A tyrosine on a loop is the landmark of this site on a nuclear transport factor 2 family protein. Nearby runs a helix rich in glycine and alanine, with an acidic residue toward each end.

The target: MDLDKTAANKALVTDWVTKVLIGADYSILTDYVSTESYAQHNPEAADGLDGFGAAAGAWAEAGKPLVYSTAHQIIADGNFVFTRAEGTFGVPAIYNDLWRVADGKIVEHWDVVTPIPEDLPHTNGVF

The starting 78-residue minibinder: LEEEAEKIVERFKNEKPSAIIFLILFVLRGTKDKKEAAEIIKRVIKKYGFKKSDALPSALRLLKKLSGDVDEFFDDLN

Predicted complex (target, then binder):
Amino acid sequence: MDLDKTAANKALVTDWVTKVLIGADYSILTDYVSTESYAQHNPEAADGLDGFGAAAGAWAEAGKPLVYSTAHQIIADGNFVFTRAEGTFGVPAIYNDLWRVADGKIVEHWDVVTPIPEDLPHTNGVF
Amino acid sequence: LEEEAEKIVERFKNEKPSAIIFLILFVLRGTKDKKEAAEIIKRVIKKYGFKKSDALPSALRLLKKLSGDVDEFFDDLN
């Protein structure tokens, strides 16, 4: 039962990342994100879908629109799903996102977004 | 592009601030032609009867950057 929940939550967030964040199909956004509760921990975004929209708009105005291109890792445990994705945020970027799921909807979000370095002391990439 | 933008607005039409900002972000991602983007956004905003007061401040700033005059996207109310 808890393994089924982990699998269901992973599938939900995988679809969210693939179809909405990468695919930009905002017409299905509310199939994934709760309209009742979306607690935000990004220091520049307020709670809720309105908070996310406002922050995304401000970032786009500043020349760093949110663009996800490739999901590299998706790891889930119970109600939590962690995603690492490649994209741009003004420059090439690493999107590290933690999503909490409740009752089949994403209800909470944390992130760290960092630029992809041009030089690495190894040949493994950042993903 | 415009048909997909209308689907976004239909899904959010009772949540007007979200409808407007996600419409704008979708269109701006879909085309680099500022004139095309402005015309699509304008047609959709007017089709659904959104008012300037329905838009988030960030949405209004994006529209101003796009076309220079936010009021052209909305019907004036006098």

Every structure and binding verdict here is predicted rather than measured.

Binder I8, F22 and F26 gather around that tyrosine, target Y26, while binder helices 2 and 4 lie against the target helix. Each variant is built on the best design so far and compared with it.

## Positions 11, 56 and 65

If we make R11->K, L56->T and K65->E, do we lose affinity? Yes, predicted affinity falls. Binder R11 engaged target S27, T30 and D31, L56 rested on target A54, and K65 hydrogen-bonded to the backbone of target E61. The variant cannot be placed reliably. Repulsion between the new glutamate and target E61 is one possible cause.

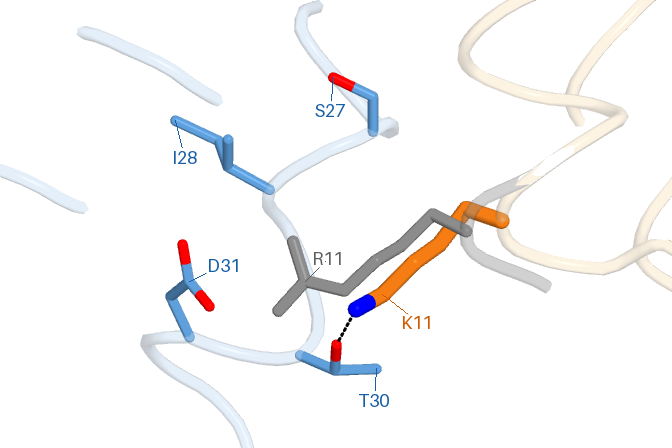
Binder R11->K, old side chain in gray and new in orange, with target S27, T30 and D31 in blue. These views use one predicted model apiece and draw its polar contacts as dashes; the text counts only contacts that most of the models share.

## Positions 15 and 65

Is it true that E15->H with K65->N binds more poorly? Yes, according to the prediction. Binder position 15 has little contact either way. The shorter asparagine only grazes target E61 and loses lysine's backbone hydrogen bond, which seems the likelier explanation.

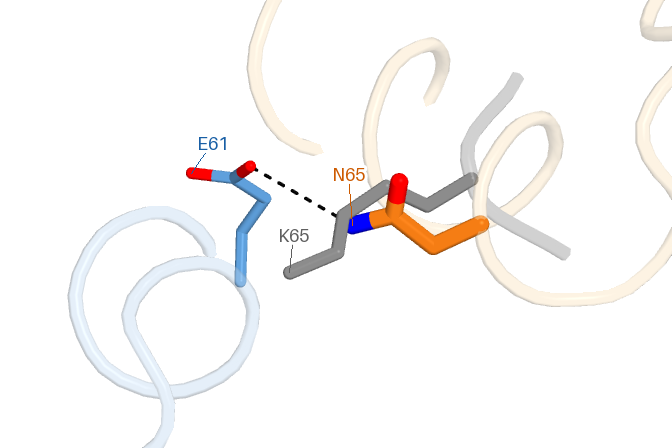
K65->N beside target E61.

## Along helix 2

What do S18->R, I21->V and F22->N do to the complex? They weaken it greatly in the model, leaving no dependable pose. Binder S18 hydrogen-bonded to target D50, I21 covered target G53 and G57, and F22 nestled among target Y26, L29, F52 and G53. A small, polar asparagine probably suits that greasy patch poorly, though its effect is not isolated.

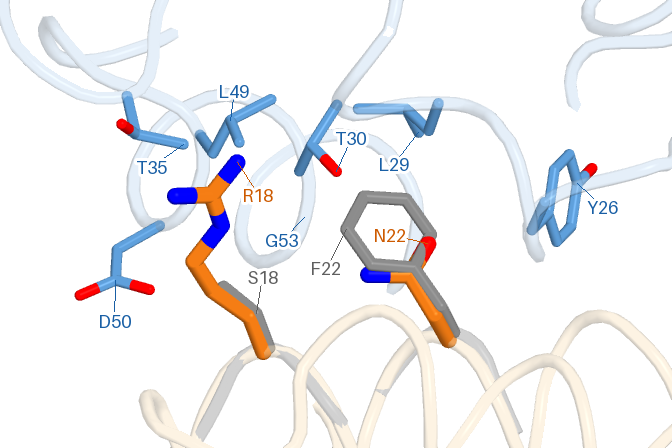
F22->N and S18->R, overlaid on the earlier pose, near target Y26, L29 and D50.

## Positions 21 and 29

Does I21->F with R29->G hold the target more tightly? Seemingly not: the predicted grip loosens sharply, and placement becomes uncertain. Binder R29 hydrogen-bonded to the backbone of target L21 and I22, which glycine has no side chain to reach. Phenylalanine may also crowd the target's glycines.

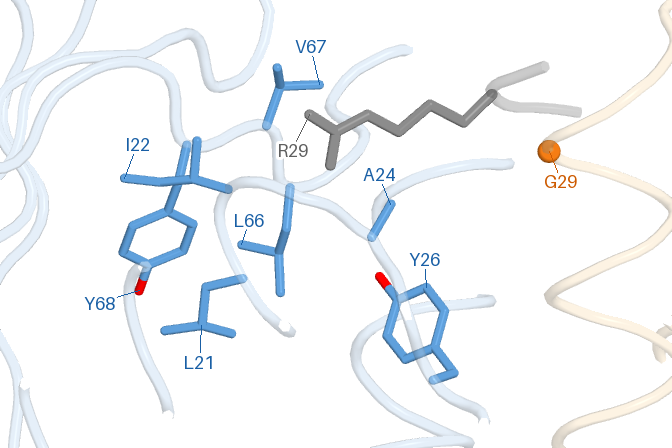
R29->G with target L21, I22, A24 and V67.

## Arginine at 65

True or false: K65->R costs some binding. True, the model predicts a loss and finds no convincing pose. The positive charge is preserved, so lysine's fit against target E61 probably depends on shape or hydrogen-bond geometry too.

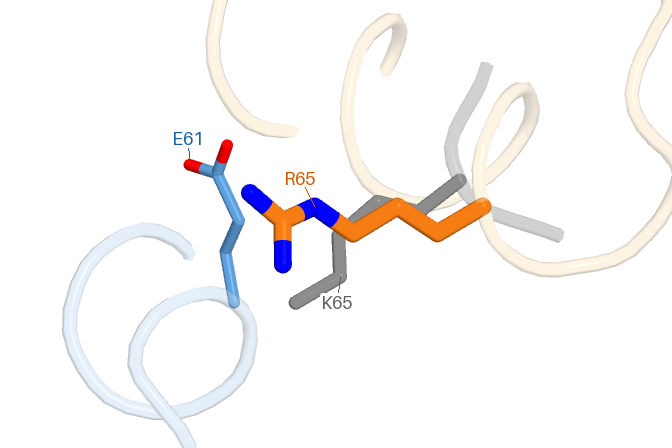
K65->R beside target E61.

## Positions 7, 26 and 62

Before we order K7->R, F26->Y and L62->M, do they hurt? Yes, predicted binding suffers. Binder K7 only brushed target S27, but F26 leaned on target Y26, and L62 fitted against target G57, A60 and E61. These substitutions look mild, and without a trustworthy pose the contacts cannot explain the loss.

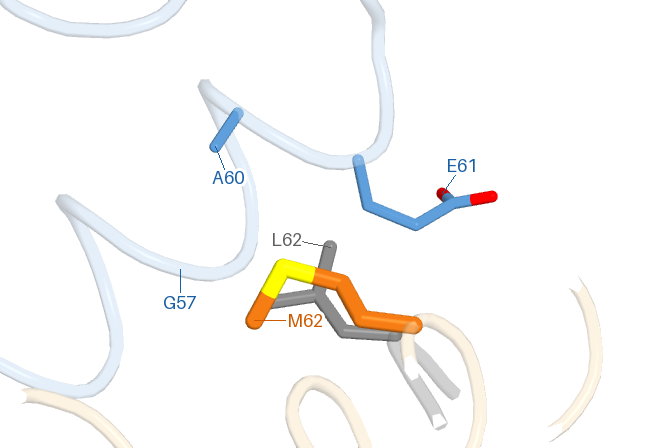
L62->M with target G57, A60 and E61.

## Positions 18 and 61

If we make S18->E and R61->Q, does affinity drop? Yes, steeply in the prediction, with no settled arrangement. Glutamine cannot keep binder R61's salt bridge to target E61, and the new glutamate would sit near target D50. Both changes plausibly clash with the site's acidic character.

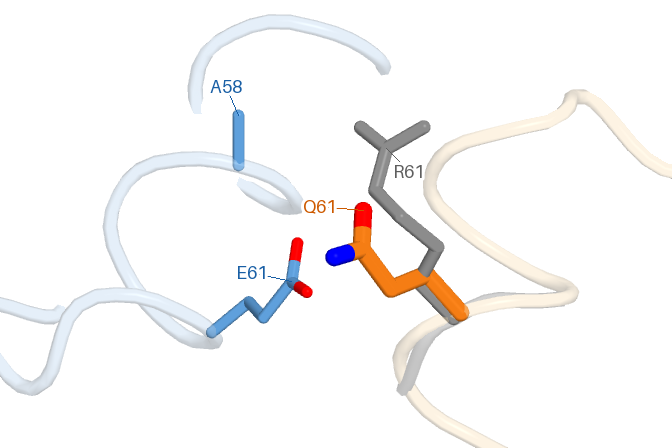
R61->Q, overlaid on the earlier pose, near target A58 and E61.

## Positions 18 and 21

Should we suspect poorer binding from S18->P with I21->K? Yes, computed binding is far poorer, and the pose is unresolved. Proline lacks serine's hydroxyl for bonding to target D50. Lysine would bring a charge against target G53 and G57, which offer nothing to neutralize it.

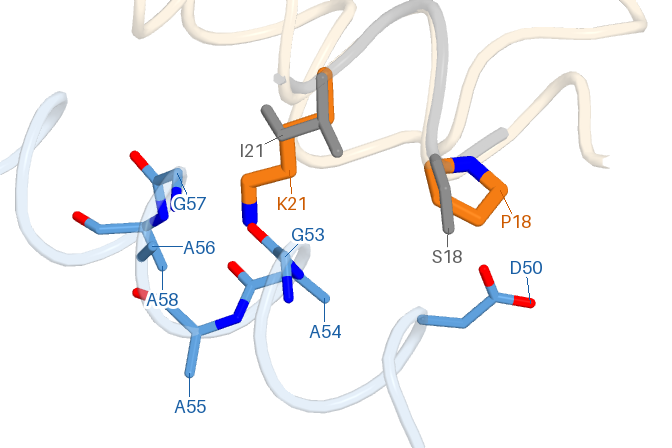
I21->K and S18->P, overlaid on the earlier pose, near target D50, G53 and G57.

## Positions 11, 21 and 29

What do R11->M, I21->V and R29->L do to binding strength? They are predicted to cut it severely, and no clear pose emerges. Nonpolar side chains cannot reproduce the arginines' bonds to target T30 and D31 or the backbone of L21 and I22. Valine may also cover the target's glycines less fully.

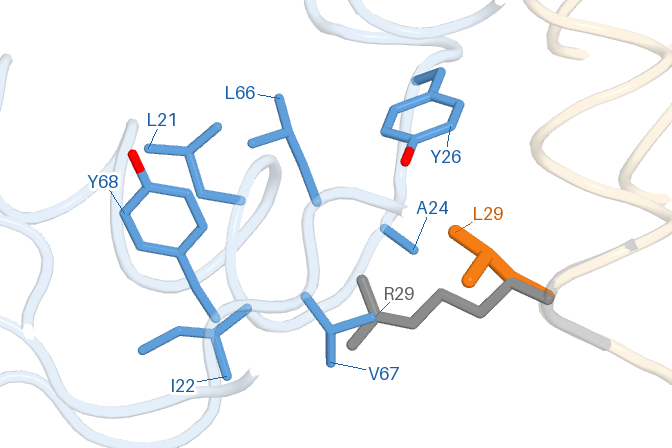
R29->L, overlaid on the earlier pose, near target L21, I22 and V67.

## Positions 25, 29 and 61

Does the variant with L25->M, R29->V and R61->E hold on more tightly? Seemingly not: its modelled grip is much looser and its position doubtful. Methionine replaces the leucine against target A56, valine cannot make arginine's hydrogen bonds, and glutamate would face the like-charged target E61. Any of these could contribute.

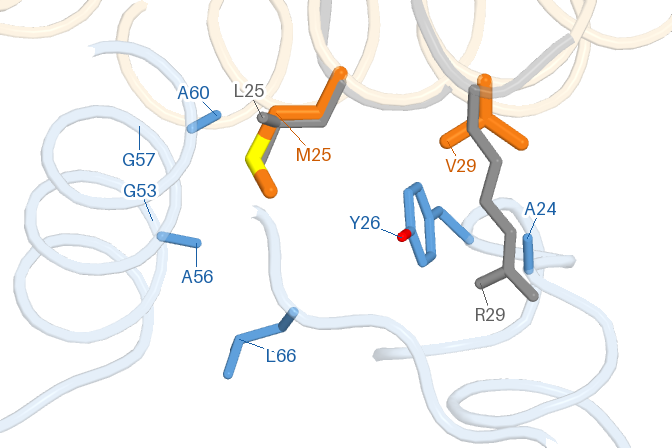
R29->V and L25->M, overlaid on the earlier pose, near target A24, Y26 and A56.

## Positions 18 and 76

True or false: S18->L with D76->E costs binding. False, predicted binding improves, and both substitutions carry forward. Binder position 18 trades its hydrogen bond to target D50 for packing against target L49, while binder F22 slips off target G53. Position 76 makes no lasting contact, so the new hydrophobic pairing is the likelier contributor, though it is not tested alone.

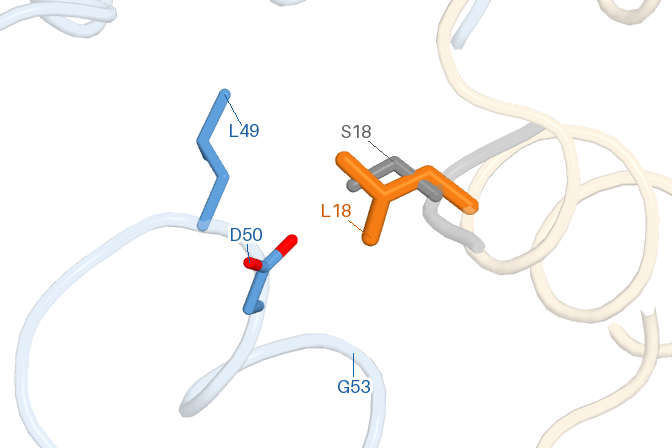
S18->L with target L49, D50 and G53.

## Glutamine at 56

Before L56->Q goes on the order sheet, does it hurt? No, it helps in the prediction, and it stays. This binder loop residue still touches target A54 and now also hydrogen-bonds to its backbone, which may explain the gain. Binder L18 and S58 pick up packing against target D50 and A54 respectively, while binder I21 leaves target G57.

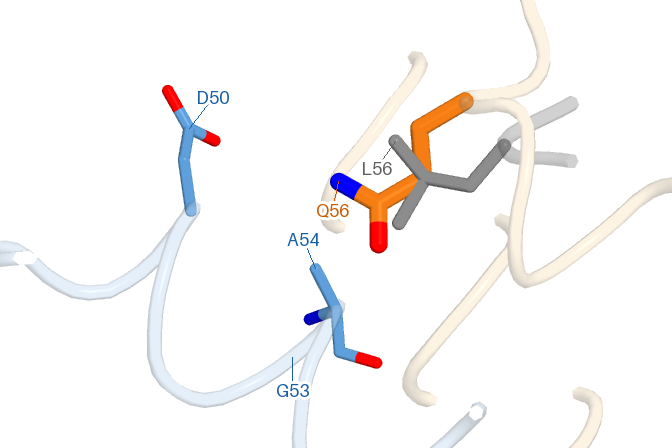
L56->Q with target D50, G53 and A54.

## Lysine at 11

If we make R11->K alone, do we lose affinity? No, predicted affinity is about the same, and the best design so far keeps arginine. Lysine still lies against target S27 but gives up the hydrogen bonds and the salt bridge to target D31. Those bonds apparently add little here, perhaps because water competes for them.

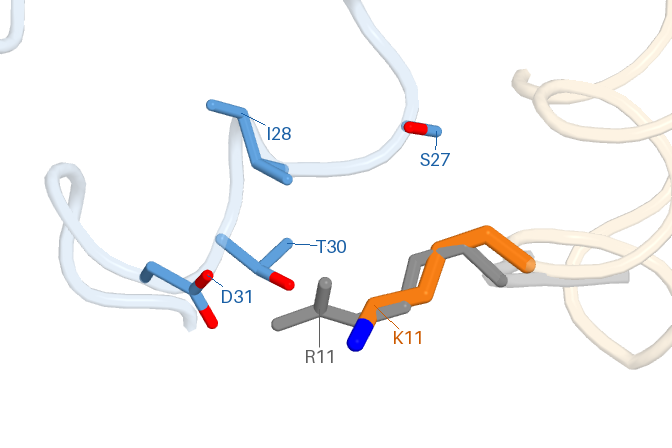
R11->K with target S27, T30 and D31.

## Positions 14, 30 and 38

Is it true that N14->G, G30->F and A38->L make a poorer binder? No, modelled binding is stronger, and all three are kept. Binder F30 now reaches target A24, while binder R29 loses that contact and its bond to target L21. Positions 14 and 38 have no steady contact but could affect the binder's fold, so the credit cannot be assigned.

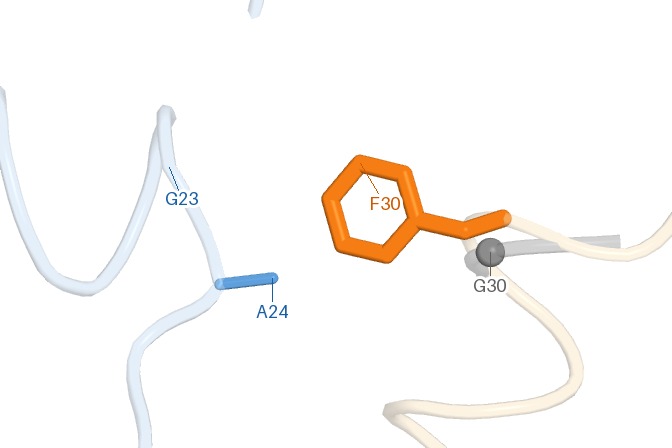
G30->F with target G23 and A24.

## Positions 22 and 65

What do F22->W and K65->L do to the complex? They weaken it in the prediction and are dropped. Tryptophan keeps phenylalanine's partners and adds target G53, and binder F12 and R29 gain packing too. Leucine, however, loses the hydrogen bond to target E61 and scarcely reaches it. That loss may outweigh the extra packing, or the larger ring may fit less comfortably.

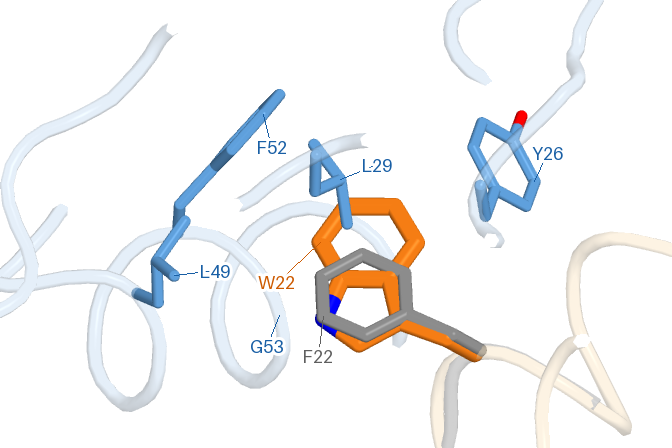
F22->W with target Y26, L29, F52 and G53.

## Leucine at 56

Does Q56->L tighten the hold? Seemingly not: the predicted grip loosens greatly, so glutamine remains. Glutamine sits against target A54, whereas leucine only skims target G53 and A54. Glutamine's hydrogen bond is already absent from the best design so far, so the contacts do not fully explain so large a drop.

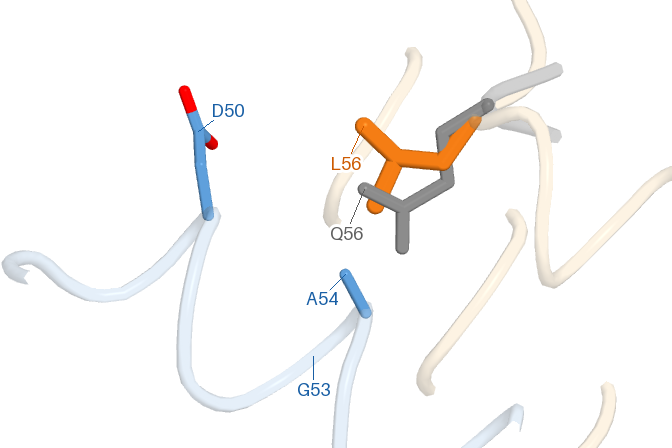
Q56->L with target D50, G53 and A54.

## Histidine at 12

True or false: F12->H gives up some binding. False, it gains binding in the model and is kept. Histidine stays against target T30, adds target S27 and hydrogen-bonds to the backbone of target Y26. A ring with polar atoms seems well suited to this loop. Binder F22 and R29 also regain target G53 and A24 respectively, while binder L18 leaves target D50.

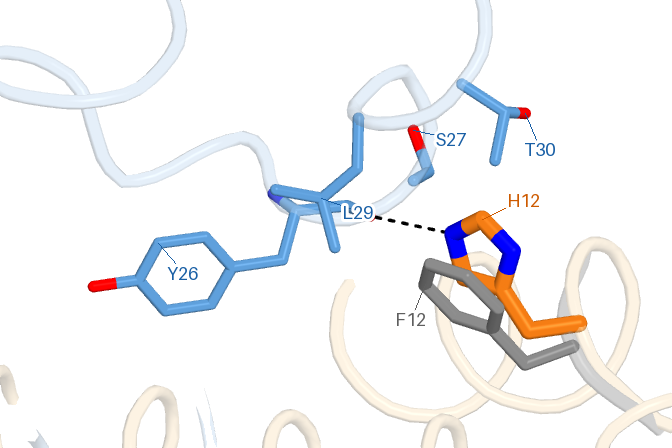
F12->H with target Y26, S27 and T30.

## The resulting design

The best design overall: LEEEAEKIVERHKGEKPLAIIFLILFVLRFTKDKKEALEIIKRVIKKYGFKKSDAQPSALRLLKKLSGDVDEFFDELN

It carries F12->H, N14->G, S18->L, G30->F, A38->L, L56->Q and D76->E. Its interface is modelled with confidence, and it is predicted to bind far better than the start.

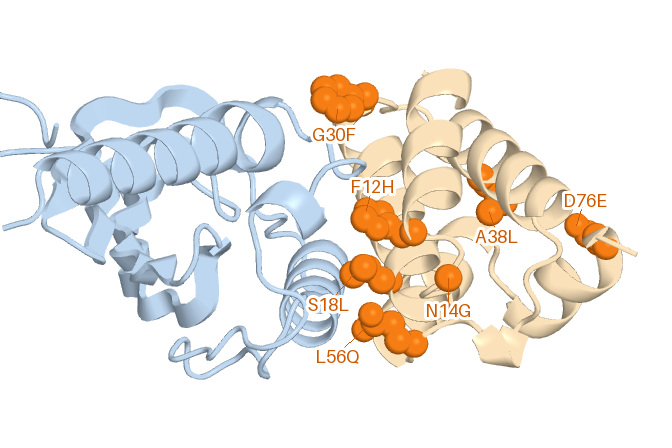
The final complex, with the target pale blue, the binder pale orange and side chains that differ from the start as orange spheres.

## What this target wants

The predictions favor a hydrophobic face on binder helix 2: F22 and F26 around target Y26, L18 on target L49, I21 and L25 over target G53 and A56, and F30 on target A24. Binder R29 adds hydrogen bonds to the backbone of target I22 and Y68. These binder positions change only in combinations, so their individual importance is inferred.

Around that face, the predictions favor particular polar side chains. Histidine at binder position 12 and glutamine at 56 have the clearest support, since each helps alone. On binder helix 4, R61, L62 and K65 surround target E61, and lysine at 65 is preferred even over arginine. Binder position 11 accepts either.

The predictions argue against returning binder position 56 to leucine or replacing K65. With less certainty about the cause, they also disfavor removing binder R29 or R61, putting polar side chains at 21 or 22, and placing acids opposite target D50 or E61.